Reshaping a nanobody against holo-[acyl-carrier-protein] synthase

The target was holo-[acyl-carrier-protein] synthase from Abyssicoccus albus: MIVGVGTDITTVSRFERIIEKNARFAAKILTPSELSVYNDKKGMNQLQYLAGRFAVKEAVAKAFGTGIGELNFQHIECLNNELGAPIVNVINNRIDSRYHNLMIHASISHNEDQVVAFVVIEEECVE

The starting binder was a nanobody of 112 residues: EVQLVESGGGLVQAGGSLRLSCVASGIDFSDDRLAWYRQPPGNERDWVATIYGSDIHYADSVKGRFTVSRDNAKNTLYLQMNSLEPEDTATYYCWDLEDDIWGQGTLVTVSS

In silico complex, binder last:
Amino acid sequence: MIVGVGTDITTVSRFERIIEKNARFAAKILTPSELSVYNDKKGMNQLQYLAGRFAVKEAVAKAFGTGIGELNFQHIECLNNELGAPIVNVINNRIDSRYHNLMIHASISHNEDQVVAFVVIEEECVE
Amino acid sequence: EVQLVESGGGLVQAGGSLRLSCVASGIDFSDDRLAWYRQPPGNERDWVATIYGSDIHYADSVKGRFTVSRDNAKNTLYLQMNSLEPEDTATYYCWDLEDDIWGQGTLVTVSS
């Protein structure tokens, strides 16, 4: 059963200015694992990665109906599987349990300067 | 010089109200993600509320009692706090995520 849907669109070039002003911004948005991936990238690929993760995390929070707040950027992790598909998890056991035991589906797309993320949250049925 | 300055804190009895202000200088934060946090005595800083464009979100503990607003002409973020409880006693901080700037904080004490 679908319990939430969220989407977010953002401009990649916005992040270039932000990280120039604040070198620690990426570390506030990205988990340590995501930051490791980010640091291995350069130029536009690096900006697109940051923008994509930002958009996914906003979309996840919208899908939960809460927005970013209690559920914040460090609580949401989006990595890729071997096929390159995004895998999204809530990774902090100390926040409200309503954020756990749900299936989070995400798709990320970008063009020249925009990133869009789309998220569907599904309640686990009895398996 | 870029800074955020909170004001409006003080001593108030339970059930009372206060309005906090956070004035930005040296930047225009009109399009930024802004938040209120609070630090109770001896505890970690807790999230209170966030505003980003038309998106406004509140912590469950303050929902229905606190209201965030902004006045872009005055470059000011507000927190209207109603029905205050002793548990609301804390130093309140405003934060600009995109510039990673915190204010100095304003102390709110709610007495029983």

The site spanned target helices bearing Arg14, Lys21, Phe25, Lys28, Glu58 and Phe73, together with a loop running through Thr66 and Gly67. The nanobody met it with its three CDR loops and framework residue Trp47. Numbering is sequential along each chain and follows no antibody scheme. Every structure and binding outcome here was computed, and none was measured. Each round was compared with the parent sequence, meaning the best design up to that point.

We began with Arg33Val in CDR1 and Tyr52Phe in CDR2, and this variant was predicted to bind less strongly. Arg33 had formed a salt bridge with the target's Glu58, while Tyr52 only grazed the target's Arg14 and Glu58. The substitutions removed a charge and a hydroxyl together, and the model could no longer place the nanobody reliably. Neither could be blamed alone.

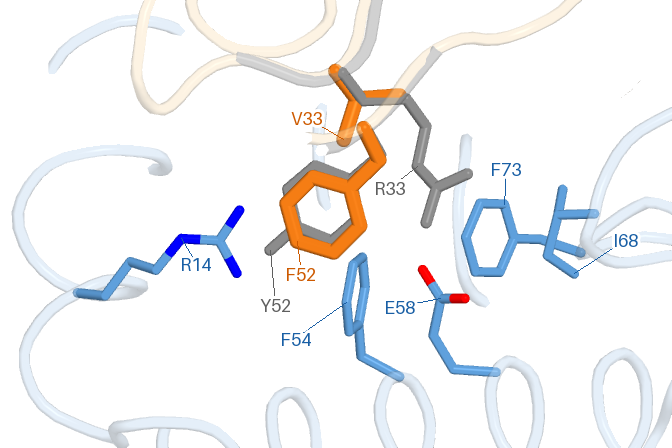
Arg33Val and Tyr52Phe laid onto the earlier pose near target Arg14, Phe54 and Glu58, with old side chains gray, new ones orange and target residues blue. Here and below, any dashes link polar atoms that lie close in one sampled model; the description keeps to bonds found in a majority of the models.

Next, Asp55Ser in CDR2 was flagged for a predicted loss of affinity. Asp55 had only brushed the target's Lys62, yet the serine variant had no dependable pose. Attraction between opposite charges may have mattered, although so faint a contact explained little.

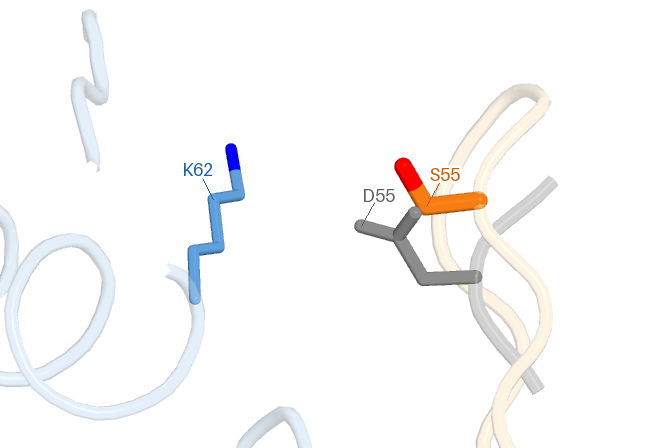
Asp55Ser beside target Lys62.

With Asp99Leu and Asp100Glu in CDR3, the predicted interaction lost a great deal of strength. The aspartates had made salt bridges to the target's Lys21 and Lys28, respectively. Leucine could not replace the first, and glutamate kept the charge for the second but on a longer arm. No convincing complex emerged, and the starting design remained the parent.

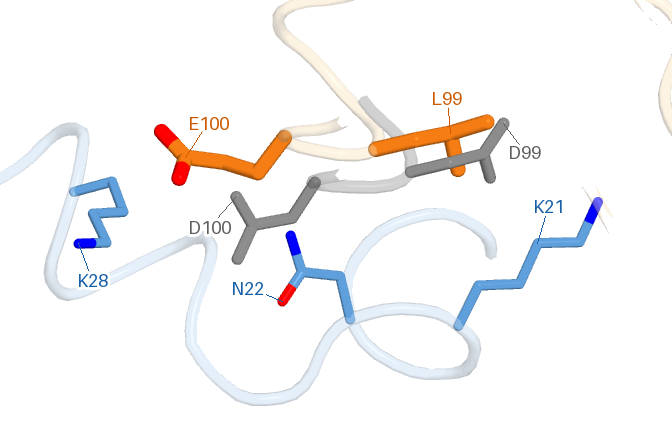
Asp99Leu and Asp100Glu near target Lys21, Asn22 and Lys28.

Round four, Arg33Tyr, gave a better predicted binder. In place of arginine's salt bridge to Glu58, the tyrosine packed against the target's Phe54, Glu58, Ile68 and Phe73. The binder's Asp31 also gained a backbone hydrogen bond to the target's Arg14. A broad ring apparently suited this largely hydrophobic patch better than a positive charge, and Tyr33 entered the parent sequence.

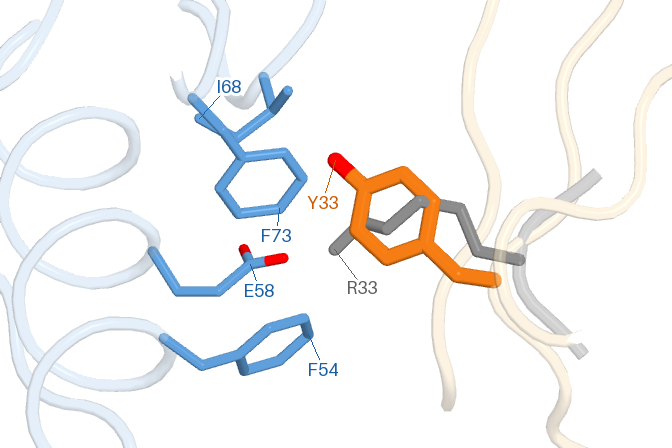
Arg33Tyr among target Phe54, Glu58, Ile68 and Phe73.

The computed effect of Leu97Glu in CDR3 was severely detrimental. Leu97 had rested against the target's Phe25, Ile29 and Phe73, and with glutamate the pose became uncertain. Burying a carboxylate among such side chains would strip away its water and offer no compensating charge, a likely reason for the result.

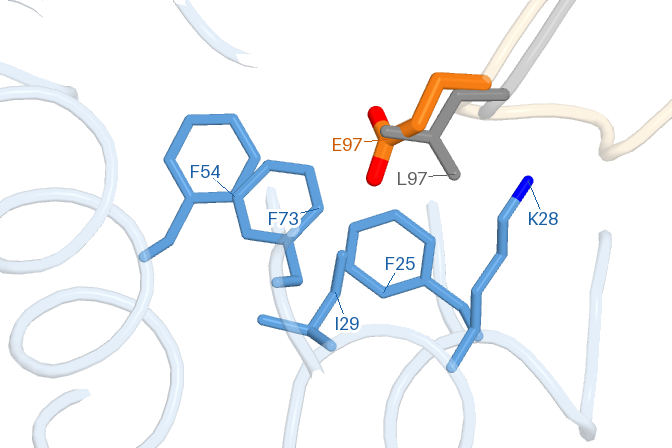
Leu97Glu near target Phe25, Ile29 and Phe73.

It seemed that Tyr33Val left predicted affinity lower. Valine still touched the target's Phe54 but gave up tyrosine's contacts with Glu58, Ile68 and Phe73. Being hydrophobic was apparently insufficient here, since the side chain also needed to reach across the patch.

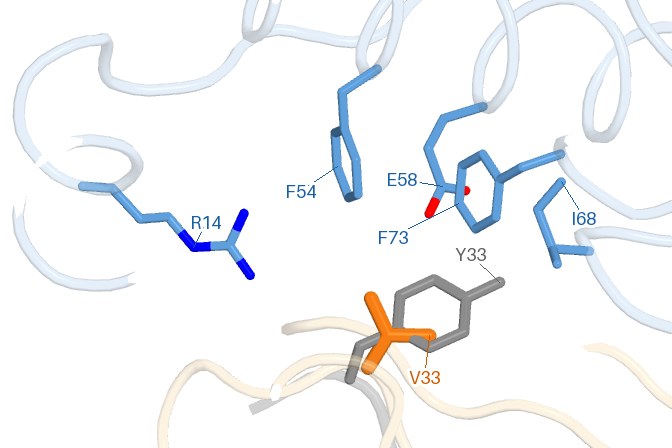
Tyr33Val with target Phe54, Glu58, Ile68 and Phe73.

The Asp55Leu variant was expected to bind less strongly. In this parent, Asp55 made a salt bridge with the target's Lys62 while sitting close to the like charge of the target's Asp8. Leucine removed that repulsion and still leaned on Lys62, and the binder's Trp47 gained contact with the target's Glu70. The lost salt bridge seems to have outweighed those benefits.

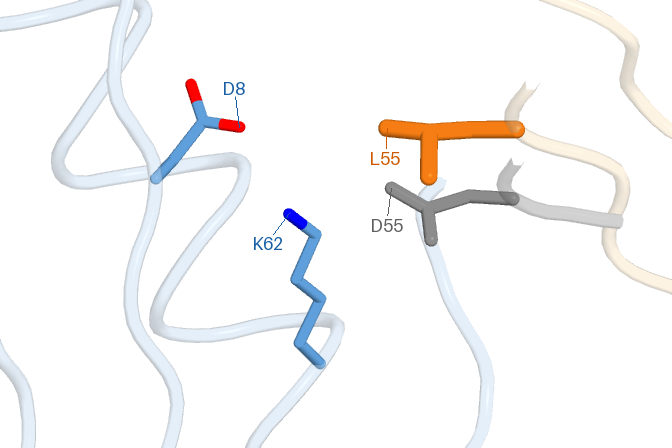
Asp55Leu near target Asp8 and Lys62.

Leu97His raised a flag for a large loss of predicted affinity. Leucine's packing on the target's Phe25, Ile29 and Phe73 gave way to a complex that could not be modelled with confidence. Histidine offered a ring, but its polar nitrogens may have been unwelcome on this greasy surface, much as glutamate's oxygens seemed to be.

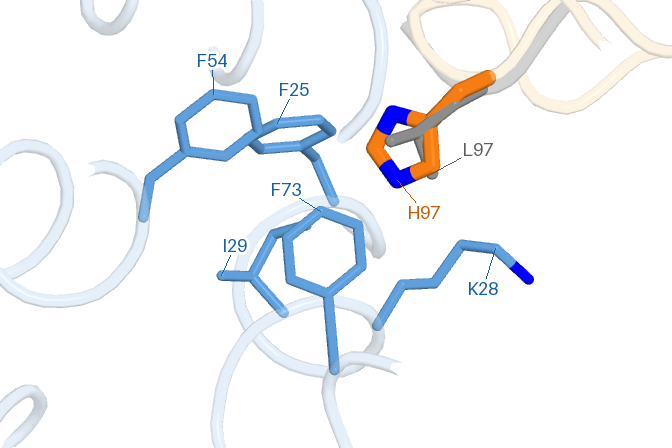
Leu97His laid onto the earlier pose near target Phe25, Ile29 and Phe73.

With Asp31Tyr and Tyr33Glu together in CDR1, the modelled interaction lost strength against the parent. Tyr31 found no lasting contact to replace the backbone hydrogen bond to the target's Arg14. Glu33 gave up the ring's packing and put a negative charge near the target's Glu58. Contacts shifted elsewhere too, with the binder's Asp100 trading a salt bridge to the target's Arg24 for a hydrogen bond to Asn22. Position 33 was a plausible culprit, though it was not isolated.

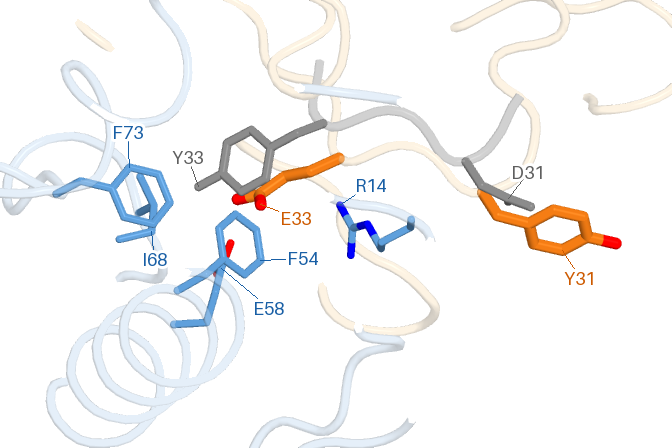
Asp31Tyr and Tyr33Glu near target Arg14, Phe54, Glu58 and Phe73.

Thr50Leu in CDR2 made a far worse predicted binder. Threonine had formed a hydrogen bond to the backbone of the target's Ile68. Leucine had no hydroxyl to offer and brought extra bulk close to the target's loop. Either could explain why no reliable pose was found.

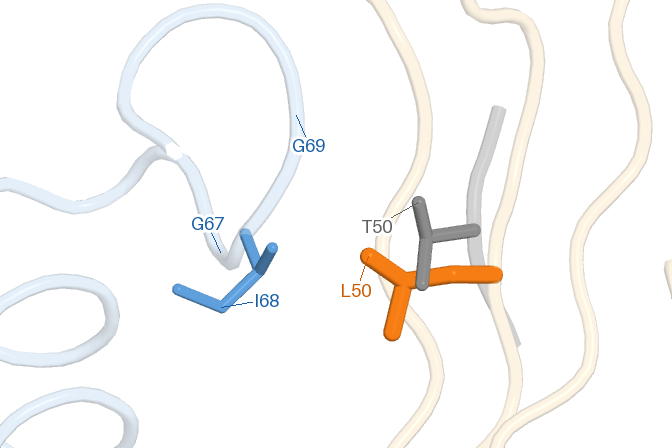
Thr50Leu beside target Gly67, Ile68 and Gly69.

The predicted effect of Glu98Arg in CDR3 was detrimental. Glutamate had paired with the target's Arg14 and lain against Ile18. Arginine kept the Ile18 contact and made a backbone hydrogen bond to the target's Asn22, but the salt bridge was gone. Reversing the charge beside a target arginine was the likely cost.

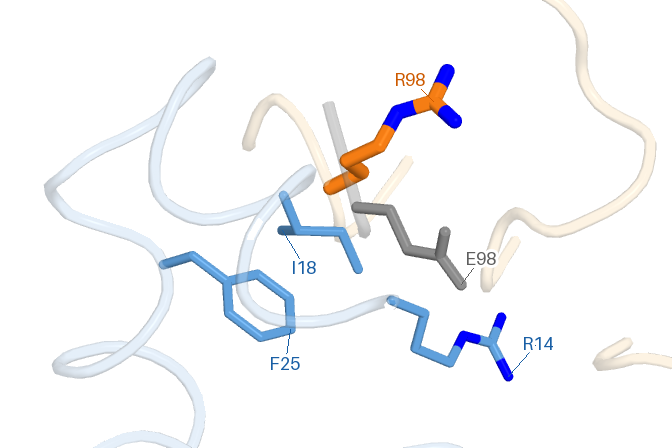
Glu98Arg near target Arg14, Ile18 and Phe25.

Asp31Met appeared to leave predicted affinity much higher. The methionine itself held no consistent contact, and the backbone hydrogen bond to the target's Arg14 disappeared. Elsewhere, the binder's Asp28 gained a backbone hydrogen bond to the target's Lys21, and Tyr52 began to pack against and hydrogen bond with the target's Asp8. Meanwhile, the binder's Tyr33 lost touch with Ile68, and its Asp100 lost the bridge to Arg24. The benefit may have been indirect, as these contacts did not readily explain its size. Met31 joined Tyr33 in the parent sequence.

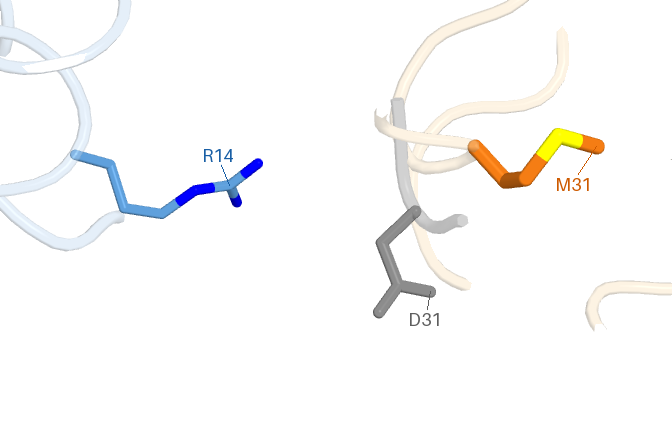
Asp31Met near target Arg14.

The variant carrying Asp55Trp and Leu97Val was predicted to bind far less strongly. Tryptophan removed the charge that paired with the target's Lys62, and valine shortened a side chain that had reached the target's Phe25, Phe54 and Phe73. The nanobody no longer settled into a credible pose, and the share of each substitution was unknown.

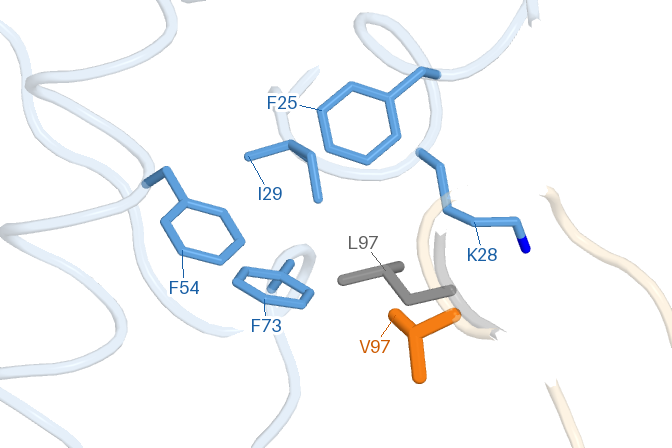
Leu97Val, with the variant laid onto the earlier pose, near target Phe25, Phe54 and Phe73.

Ser30Asp in CDR1, combined with Asp55Pro, was flagged for a computed drop in affinity. Position 30 had no stable contact before or after. Proline gave up the salt bridge to the target's Lys62 and made nothing in return. That fitted the earlier results at position 55, although proline could also have distorted the loop.

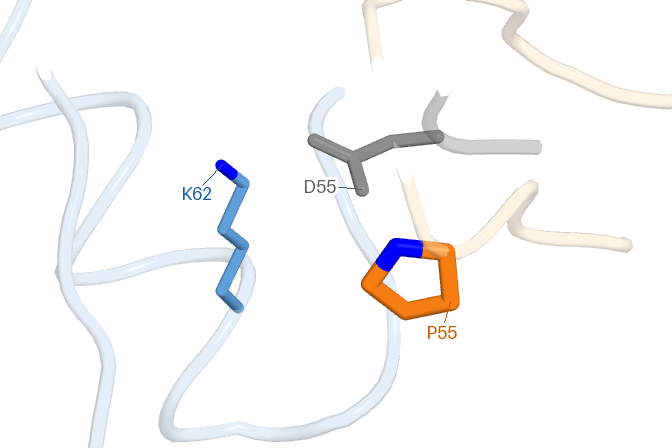
Asp55Pro near target Lys62.

With Ser30Glu and Glu98Gly, the computed interaction lost strength. Glu30 reached the target's Lys21 for a new salt bridge, and the binder's Met31 now packed on Arg14, Phe15 and Ile18. Gly98, however, kept only a backbone hydrogen bond to the target's Asn22, losing the bridges to Arg14 and Arg17 and the packing on Ile18. The binder's Asp28, Asp32 and Tyr52 also lost polar links, to Lys21, Arg14 and Asp8 respectively. The new contacts apparently could not make up for all this.

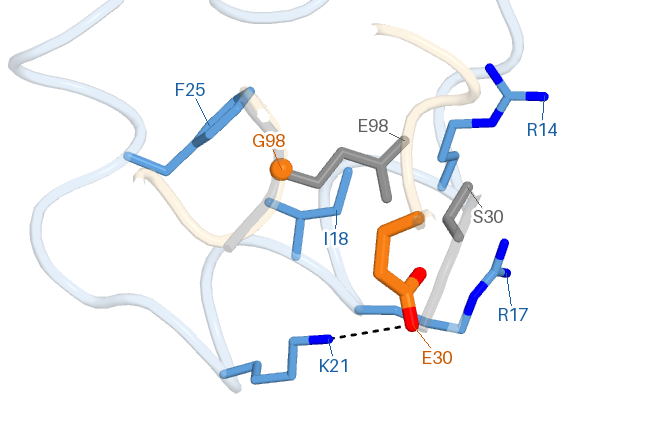
Ser30Glu and Glu98Gly near target Arg14, Arg17, Ile18 and Lys21.

Leu97Trp with Asp100Leu made a better predicted binder. Trp97 kept contact with the target's Phe73 and exchanged Phe25 and Phe54 for Ile29, Ile68 and Asn72. Leu100 gave up the salt bridge to the target's Lys28 but packed against Asn22, Arg24, Phe25 and Lys28, the two basic residues offering long nonpolar stems. The backbone hydrogen bond to Asn22 passed from the binder's Glu98 to its Asp99. Broader packing probably explained the gain, which belonged to the pair, and both substitutions entered the parent sequence.

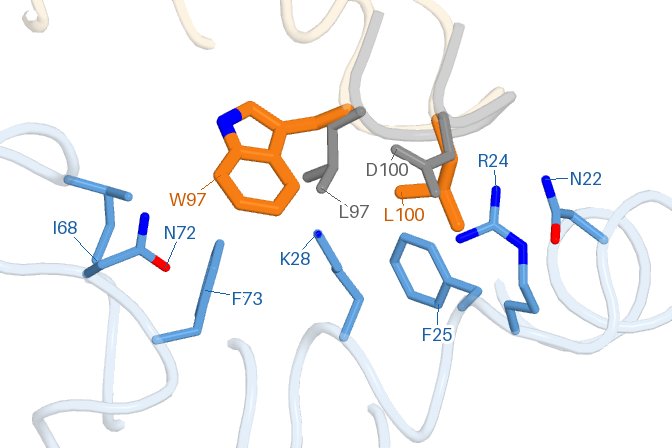
Leu97Trp and Asp100Leu among target Asn22, Arg24, Phe25, Lys28, Ile68, Asn72 and Phe73.

The modelled effect of Tyr52Leu with Asp99Arg was strongly detrimental. Tyr52 had hydrogen bonded to the target's Asp8 and packed on Asp8, Phe54 and Glu58, and leucine lacked both its ring and its hydroxyl. Arg99 put a positive charge where aspartate had paired with the target's Lys21. Either could have been why the pose became unreliable.

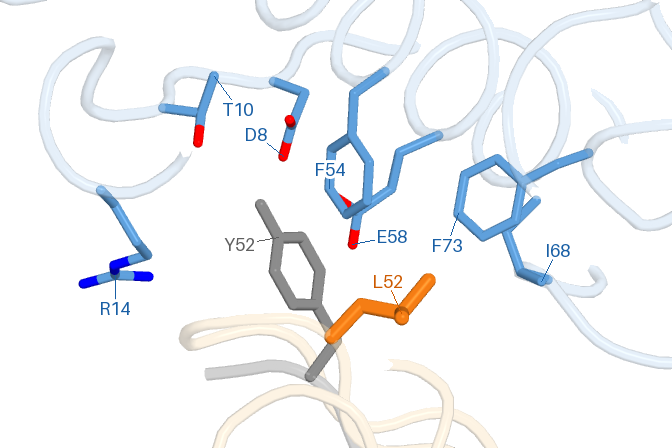
Tyr52Leu near target Asp8, Phe54 and Glu58.

It seemed that Asp28Gly in CDR1, together with Leu100Trp, left predicted affinity far lower. Gly28 preserved the backbone hydrogen bond to the target's Lys21. Trp100 touched only the target's Lys28, abandoning Asn22, Arg24 and Phe25. The binder's Trp97 also lost Ile29 and Asn72, and its Asp99 lost the bond to Asn22. An oversized ring may have displaced CDR3, though added flexibility from glycine could not be excluded.

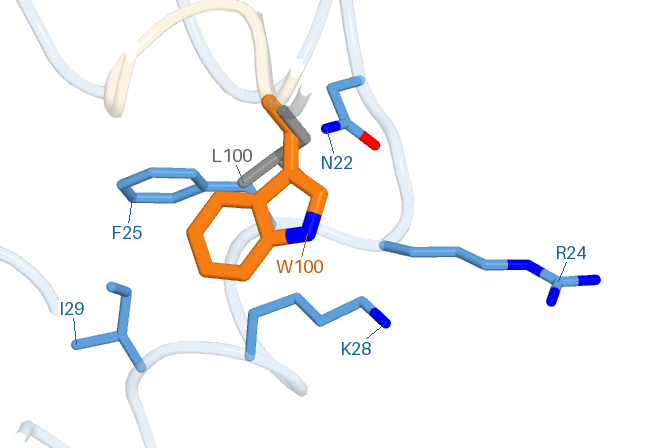
Leu100Trp near target Asn22, Arg24, Phe25 and Lys28.

The variant with Tyr52Lys and Leu100Asn was expected to bind far less strongly. Lysine might have paired with the target's Asp8 or Glu58, but it lacked the flat ring that had packed on them and on Phe54. Asparagine put a polar group where leucine had covered the target's Phe25 and its neighbors. No trustworthy pose remained to tell these effects apart.

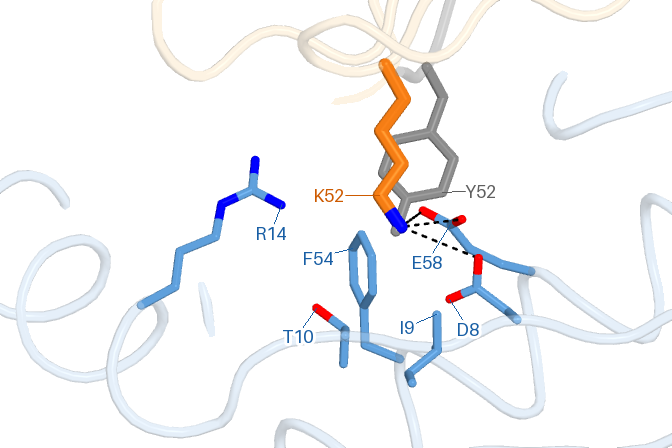
Tyr52Lys near target Asp8, Phe54 and Glu58.

The best design overall came from round sixteen and carried Asp31Met, Arg33Tyr, Leu97Trp and Asp100Leu. It had a confidently modelled interface and was predicted to bind far better than the start. Its sequence was: EVQLVESGGGLVQAGGSLRLSCVASGIDFSMDYLAWYRQPPGNERDWVATIYGSDIHYADSVKGRFTVSRDNAKNTLYLQMNSLEPEDTATYYCWDWEDLIWGQGTLVTVSS

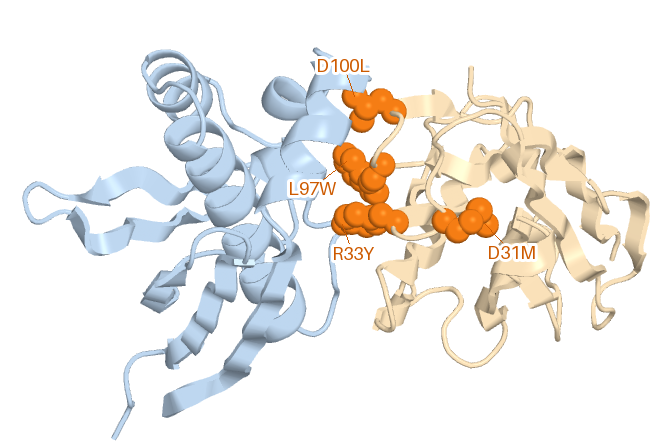
The final complex, with the target pale blue, the binder pale orange and side chains that differ from the start as orange spheres.

So what did this target want? The predictions favored a hydrophobic center with well-placed polar partners around it. At the center, they favored tyrosine at binder position 33, against the target's Phe54, Glu58 and Phe73, and a sizeable hydrophobic residue at 97. The best combination there was Trp97, reaching the target's Ile29, Ile68 and Phe73, with Leu100 covering Phe25. Tyr52 added a ring and a hydrogen bond to the target's Asp8, although it was never changed alone. Methionine was preferred to aspartate at 31, for reasons that remained unclear.

Around that center, the predictions favored keeping Thr50 for the backbone of the target's Ile68, and acidic residues facing the target's basic ones: Asp55 for Lys62, Glu98 for Arg14 and, less directly tested, Asp99 for Lys21. The binder's Asp32 and Asp60 also bridged to the target's Arg14 and Arg98, and its Trp47 and His57 lay against the target's glycine-rich loop, but none of these was varied. The predictions argued against polar residues at 97, a short side chain at 33, leucine at 50, removing or reversing the charge at 55 or 98 and, more tentatively, a bulky ring at 100.